Binder design against ureidoglycolate hydrolase

The starting design is a 63-residue minibinder with one helix and three strands. It lays its second strand alongside a strand of the target, ureidoglycolate hydrolase from an Acidimicrobiaceae bacterium (possibly just one domain of that protein).

Target sequence: MWPSCPECGFALVSTSQNTGQTIIPREEFEPRMTIRVVPVTAENFSPYGQLIIASETYGRQSFSAGLSHDHRPVALSTTHVRAVQLPITLEQIERHPFSSQTFLPMEVSRWVVVVSVSPELSDIRGFMVGPGVGVTIGRGIWHYQLTALDSDAKFVVLMWKDHSTDEEIVSIPPIELAAPSN

Starting design: MRDEDYADLEVPIYFKSLRRALRLYEALMRYARRYARRRGLRVKRARLDLVGKPRLRIEFVKA

Co-folded model of the target and the binder:
Amino acid sequence: MWPSCPECGFALVSTSQNTGQTIIPREEFEPRMTIRVVPVTAENFSPYGQLIIASETYGRQSFSAGLSHDHRPVALSTTHVRAVQLPITLEQIERHPFSSQTFLPMEVSRWVVVVSVSPELSDIRGFMVGPGVGVTIGRGIWHYQLTALDSDAKFVVLMWKDHSTDEEIVSIPPIELAAPSN
Amino acid sequence: MRDEDYADLEVPIYFKSLRRALRLYEALMRYARRYARRRGLRVKRARLDLVGKPRLRIEFVKA
């Protein structure tokens, strides 16, 4: 038996413990909410992380300020994602509390970054990102999986992790992510 | 000790709002991470399900 949580009094228990006879009154969730994607800018993305945009000026430009980690090993990988068409339904969001996560387009046209400062539905934002723009999602920022439009996409992924995925996932009432307004 | 453990907690939702459920979740996660650290464990994944039957599932791995 795990000890009780001192802040809330609940005990963590092993699986198969069946105490699921609690009658739980709960607020009815809105059956659906719509979030319209808007074009990303450095300004509107700044609460969630950092954009990586190559300068028209020769020379090196650093984007290390957006990176954050807790000294886990660096992980550099690629991911291949299938394209979708908006609108789509979001049913969960996730975060990595100990690492920022950087996505650099390799073969990408338009894509969407869904981010939030909290799991509250009204905080969720969707940003349209073009090819050639990288994104660092800040440590502990909630987000949705990579969402490619038009065609399948390939990204480089940089983060800090080890054998642990170190992720937190919240299943949410279904919400709609919709294309930008005309 | 097993190389991995997990806890499964049915969250008794006496909440009127998602905000209250999320406050409970944050408290449980702070406690779970502290407890895991004392045991030489680390959280691998936590899933809070607020749709359908309320549930928090935490998977641990050896640190």

Nothing here has been made or tested in a laboratory; all structures and binding outcomes are predictions.

Binder K44, A46 and L48 form backbone hydrogen bonds along the target's D166 to S171 stretch. The binder's helix reaches target F98, P119, E120 and E168, as well as a patch near the target's N-terminus. Each trial alters the running best, which begins as this design.

Trial 1. Can you tell me what I58V does to predicted affinity for the target? Result: It lowers it. Binder I58, on the third strand, grazes target L12, and the shorter valine has no lasting contact. Binder L28 also leaves target F10, so the loss may reflect looser hydrophobic packing near the target's N-terminus. The starting design remains the running best.

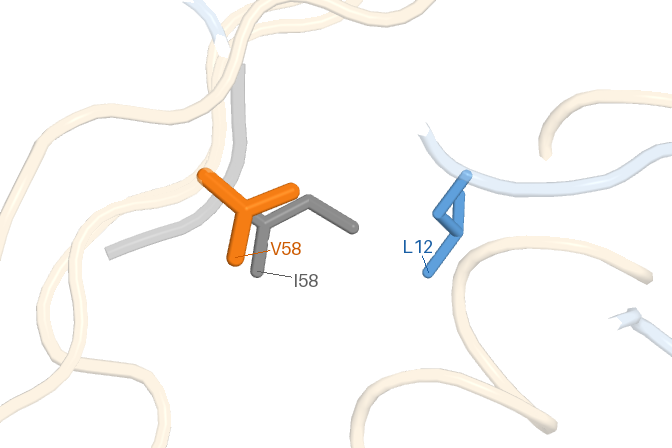
I58V is shown near target L12, with the old side chain in gray, the new one in orange and the target's residues in blue. In every panel, a dashed line is a polar contact in that particular model; some don't hold up in repeat predictions, and the text doesn't count them.

Trial 2. Does P12I+R45V+V61T weaken or strengthen predicted binding? Result: Neither; it's about steady. In the binder's pairing strand, V45 keeps the arginine's contact with target I169 but cannot make its salt bridge to E167. Binder position 12 loses target F10, and position 61 loses H163. The binder moves, and its V11 and I13 meet target W2, perhaps in compensation. These replacements are not kept.

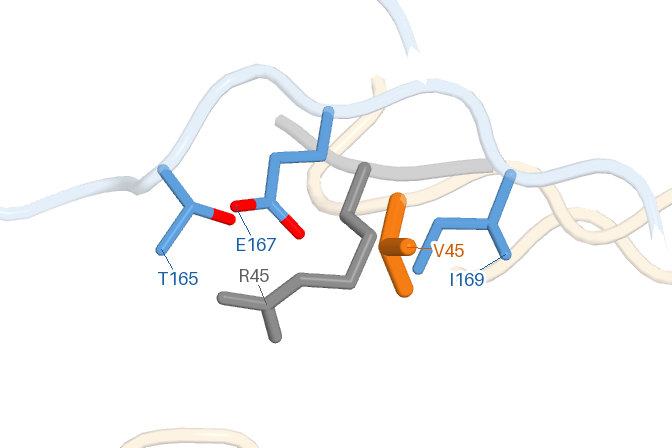
R45V is shown with target T165, E167 and I169.

Trial 3. Can you tell me, please, whether predicted binding gets worse or better with D8S+I13N+F15Y? Result: Worse, most likely. All three lie in binder loops. D8 has a backbone hydrogen bond to target V13 and rests against T15, and serine keeps neither as the binder shifts. Binder positions 13 and 15 lose their faint contacts around target I24 to E27. The lost hydrogen bond is a plausible cause, though the three effects are entangled. None is carried forward.

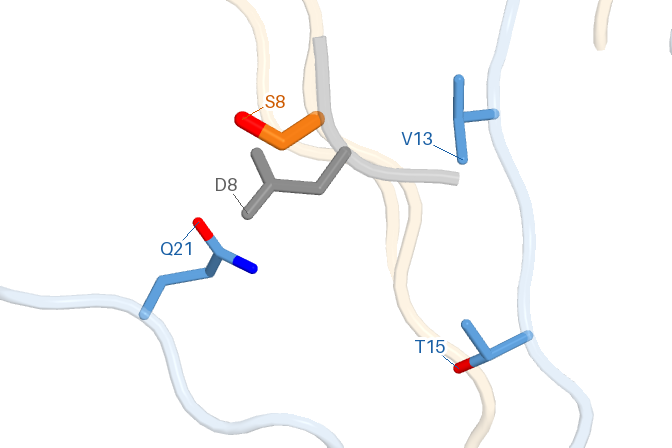
D8S is shown with target V13, T15 and Q21.

Trial 4. What does F15Y alone do to predicted affinity? Result: It leaves it about unchanged. Binder F15 only brushes target P25, R26 and E27, and tyrosine finds no stable partner for its added hydroxyl. This suggests that the previous loss comes from D8S, I13N or the combination. The running best keeps F15.

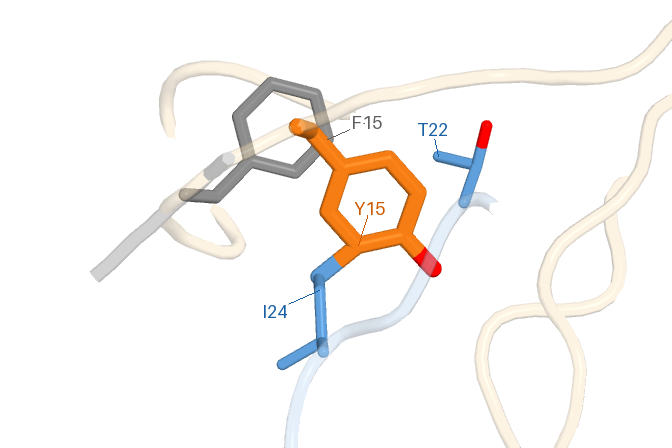
F15Y is shown with target T22 and I24.

Trial 5. Does A7Q+L18I+A27L weaken or strengthen modelled binding? Result: Neither, to any clear degree. The binder repositions, and helix residue 18 trades target F29 for E120. Binder Q7 and L27 make no lasting contact, and several contacts with the target's N-terminal patch disappear, hinting that this patch contributes little. The set is left behind.

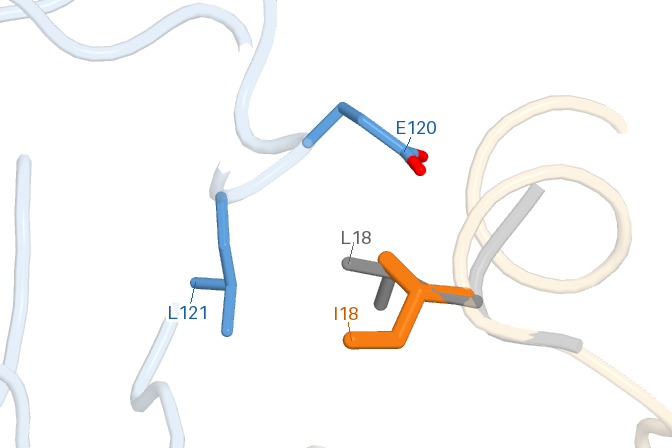
L18I is shown with target E120 and L121, the old binder overlaid on the new pose.

Trial 6. Is binding predicted to get worse or better with R33Y? Result: Better, most likely. In the binder's helix, R33 lies against target F98 and forms a salt bridge with E168. Tyrosine keeps the F98 contact, and both rests against E168 and hydrogen-bonds to it. A rigid ring with a polar tip seems to suit this half-aromatic, half-acidic spot better than a flexible positive chain. R33Y enters the running best.

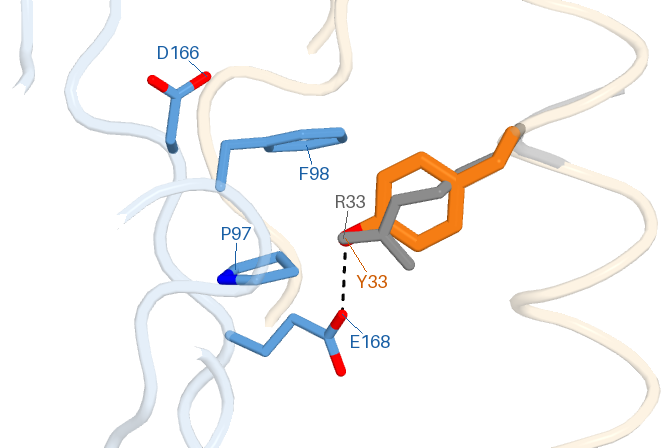
R33Y is shown with target P97, F98, D166 and E168.

Trial 7. Can you tell me what Y31I does to computed affinity? Result: It raises it. Binder Y31, also in the helix, touches target P3, C5, P6 and L12 and hydrogen-bonds to the backbone of S4. Isoleucine touches only target W2, so the contacts offer no obvious explanation. Possibly a less bulky residue lets the rest of the binder settle more comfortably. Y31I is carried forward.

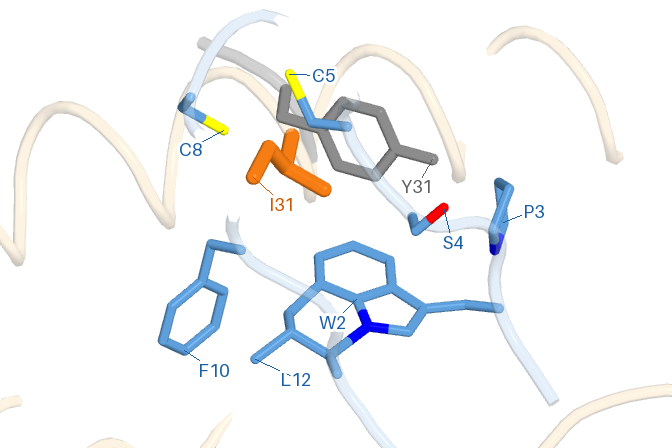
Y31I is shown with target W2, P3, S4, C5, C8, F10 and L12.

Trial 8. Does L22E weaken or strengthen predicted binding? Result: It weakens it greatly. Binder L22 sits against target P119 and E120, while glutamate retains only P119. A charged group is probably a poor substitute for leucine against the nonpolar proline ring, and repulsion from target E120 may add to the cost. The running best keeps L22.

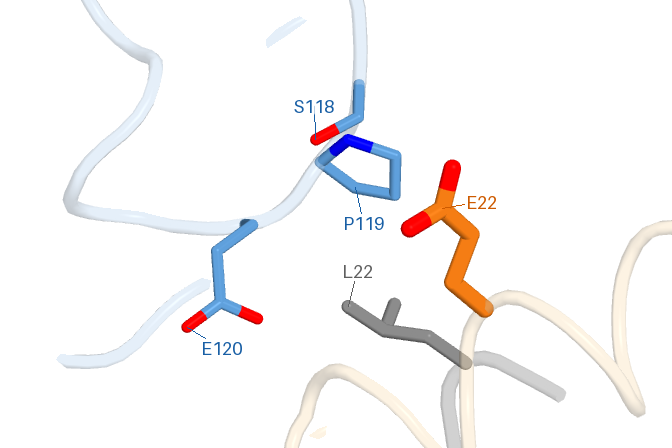
L22E is shown with target S118, P119 and E120.

Trial 9. Can you tell me, please, whether modelled binding gets worse or better with L18R+I31A+V51G? Result: Better, most likely. Binder L18 hardly reaches target E120. In the adjusted pose, arginine lies along target L121 and I172 and hydrogen-bonds to the backbone of P119 and S171, a natural use for a long chain tipped with donors. Binder positions 31 and 51 give up target W2 and I172 respectively, while binder L50 gains a backbone hydrogen bond to target S171. The arginine is an attractive explanation, but its effect is not isolated. All three join the running best.

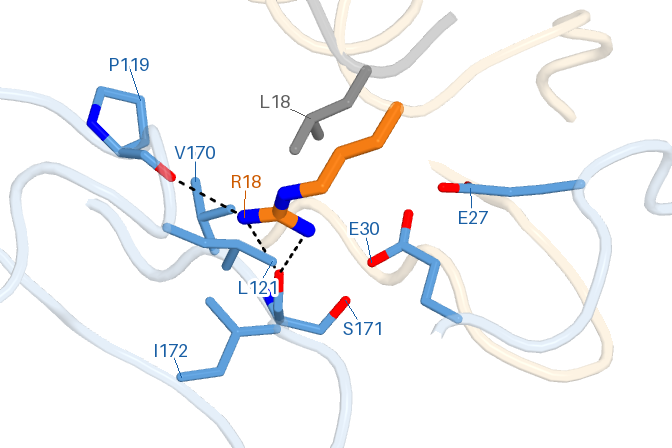
L18R is shown with target E27, E30, P119, L121, V170, S171 and I172.

Trial 10. What does R18Q+L22K+A31L do to predicted affinity? Result: It lowers it sharply. The binder moves, and its Q18 holds none of the arginine's contacts. Binder K22 exchanges packing against target P119 for a salt bridge with E120, while position 31 stays out of contact. Either loss could matter, and the new charge pair does not rescue the design. The set is discarded.

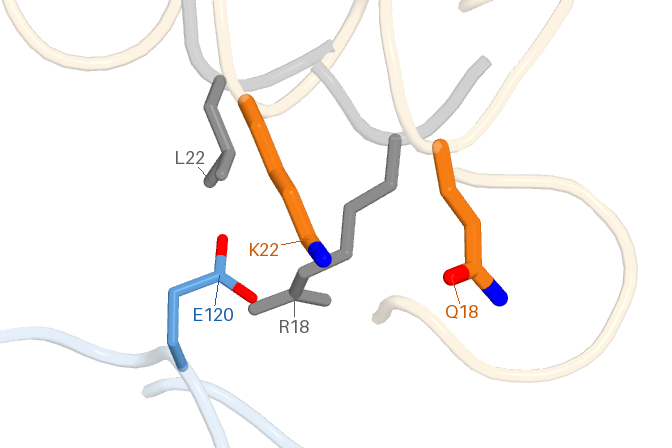
R18Q and L22K are shown with target E120, the old binder overlaid on the new pose.

Trial 11. Does A46P weaken or strengthen computed binding? Result: It weakens it greatly. Binder A46, in the middle of the pairing strand, makes backbone hydrogen bonds with target E167 and I169. Proline has no amide hydrogen to donate, and the E167 bond disappears. Its ring also meets target E168, the pose changes, and binder R18 loses its hydrogen bonds. Crowding and broken pairing probably both contribute. Alanine stays.

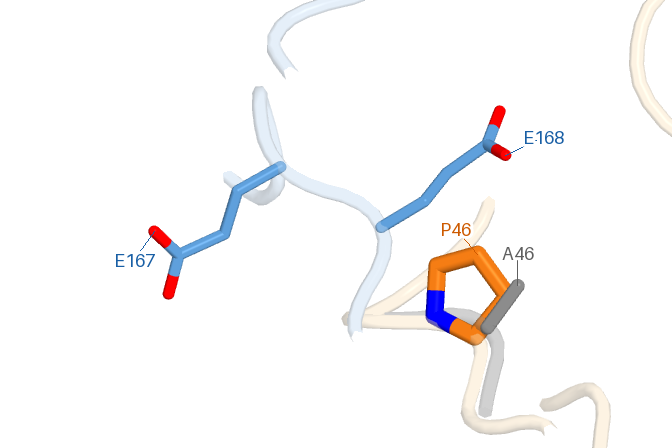
A46P is shown with target E167 and E168, the old binder overlaid on the new pose.

Trial 12. Is binding expected to get worse or better with L9Q? Result: Most likely neither. On the binder's first strand, neither leucine nor glutamine holds a target contact. The binder does shift: its R18 loses the hydrogen bonds to target P119 and S171, while its V43 gains backbone pairing with target D166. That cautions against resting too much on R18 alone. L9Q is not adopted.

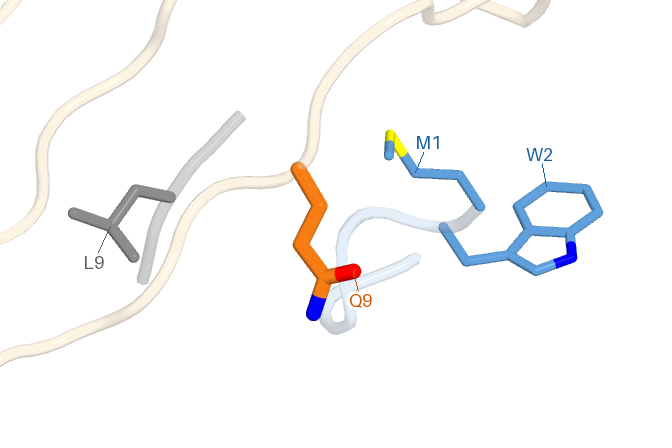
L9Q is shown with target M1 and W2, the old binder overlaid on the new pose.

Trial 13. Can you tell me what G51A does to predicted affinity? Result: It leaves it much the same. Glycine and alanine at this binder loop position both just skim target S171. Although the binder moves, there seems to be room for a methyl group and little to gain from one. G51 remains.

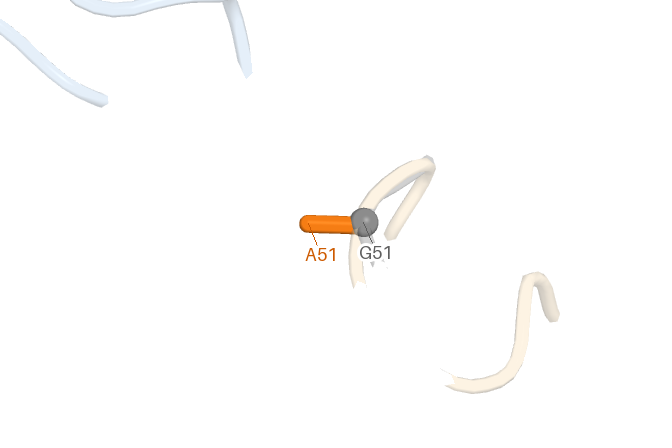
G51A is shown with the old binder overlaid on the new pose and no target residue close enough to draw.

Trial 14. Does R19K+K44H+A46H weaken or strengthen modelled binding? Result: It weakens it severely. Binder K19 lacks the arginine's salt bridge to target E120. Binder H44 adds contacts with target S164 and T165 but loses backbone pairing with E167. Binder H46 keeps its pairing and presses against target E168, which loses its hydrogen bond from binder Y25 and its packing with binder Y33 as the pose changes. Crowding at 46 is one suspect among three replacements. None is kept.

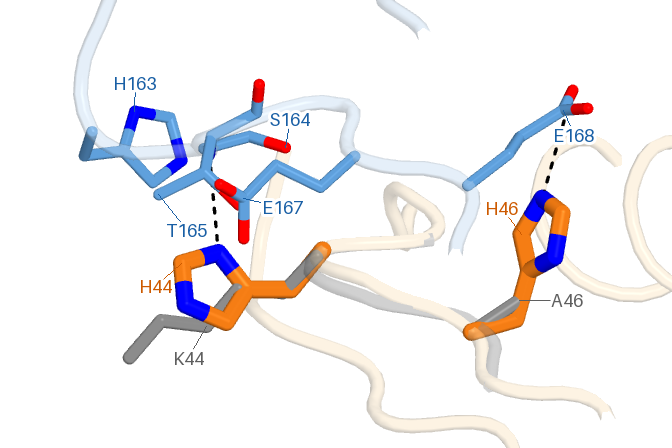
K44H and A46H are shown with target H163, S164, T165, E167 and E168, the old binder overlaid on the new pose.

Trial 15. Can you tell me, please, whether predicted binding gets worse or better with A46V? Result: Much worse, most likely. Valine usually suits a strand, and here it preserves both backbone bonds to target E167 and I169. Yet it too runs up against target E168. The binder shifts, its M29 leaves target E168, and its R19 loses the salt bridge to target E120. With proline, histidine and valine all meeting the same residue, the likely lesson is that position 46 has room only for something small. A46 is retained.

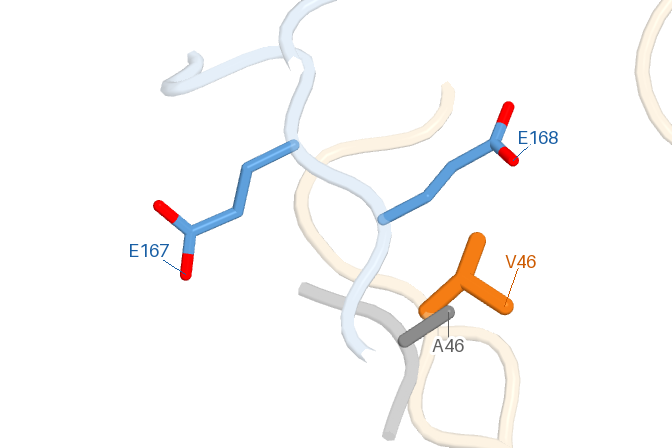
A46V is shown with target E167 and E168.

Trial 16. What does V43K do to computed affinity? Result: It lowers it. Binder V43, early in the pairing strand, only grazes target S164 and D166. Lysine brings a salt bridge to target D166 and hydrogen bonds with S164 and the E167 backbone. But the binder is displaced, its R18 leaving target L121 and its Y33 no longer lying against target E168. The new polar contacts apparently do not repay the lost packing. V43 stays.

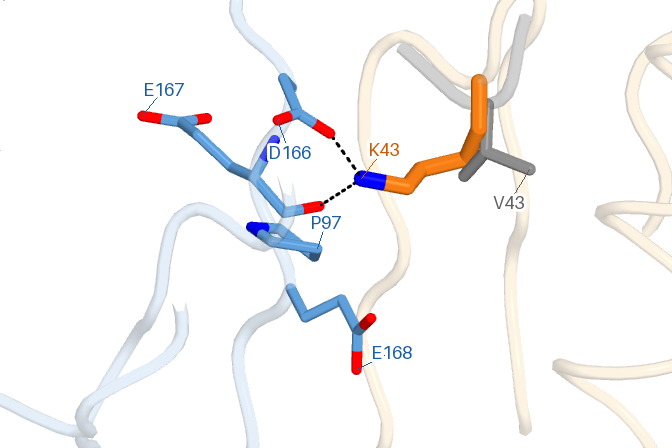
V43K is shown with target P97, D166, E167 and E168.

Trial 17. Does L9M+L22R+R34Y weaken or strengthen predicted binding? Result: It weakens it greatly. Binder positions 9 and 34 have no lasting target contact before or after. Binder R22 loses the leucine's contact with target P119, and in the altered pose binder R18 loses its hydrogen bonds. L22R is not isolated, but every design with a charge at 22 fares much worse, which points to a need for nonpolar packing there. The running best is unchanged.

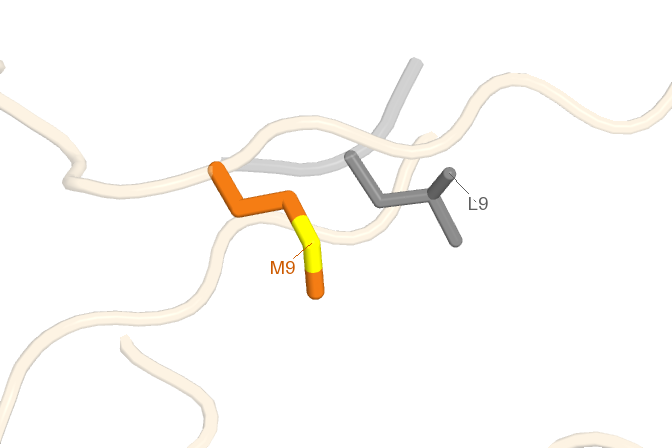
L9M is shown with the old binder overlaid on the new pose and no target residue near enough to draw.

Trial 18. Does predicted binding get worse or better with L28Y? Result: Most likely neither. In the running best, binder L28 has no stable target contact. The larger tyrosine reaches from the helix to target C5, F10 and L12 as the binder shifts, but added contact with this patch seems to bring little. The replacement is not kept.

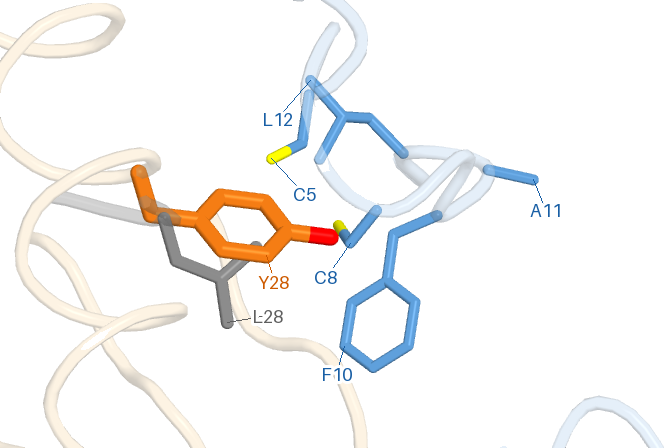
L28Y is shown with target C5, C8, F10, A11 and L12.

The best design overall comes from trial 9 and carries L18R+Y31A+R33Y+V51G relative to the start. It is predicted to bind far better than the starting design, and its interface is modelled with confidence.

Final design: MRDEDYADLEVPIYFKSRRRALRLYEALMRAAYRYARRRGLRVKRARLDLGGKPRLRIEFVKA

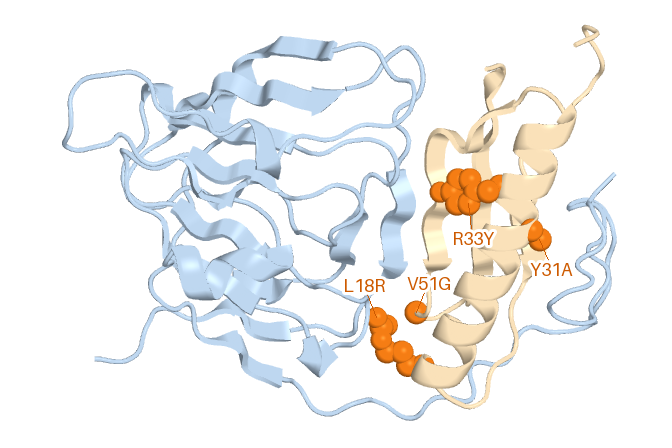
The whole final complex is shown with the target in pale blue, the binder in pale orange and the side chains that differ from the start as orange spheres.

What, then, does this target want? The predictions favor a binder strand paired with target D166 to S171 through the backbone of K44, A46 and L48, with a side chain as small as alanine at 46. Binder R42, R45 and R47 add polar contacts to target D162, E167 and Q92, though the salt bridge from 45 appears dispensable.

On the binder's helix, the predictions favor tyrosine at 33 against target F98 and E168, with Y25 and M29 also meeting E168, and nonpolar leucine at 22 against target P119. Arginine at 18, reaching the target backbone at P119 and S171, belongs to the best combination, as do small residues at 31 and 51. Binder R19 pairs with target E120.

The predictions argue against bulk or proline at binder position 46, charge at 22, lysine at 43 and shortening I58 to valine. They show no clear reward for extra contact with the target's N-terminal patch.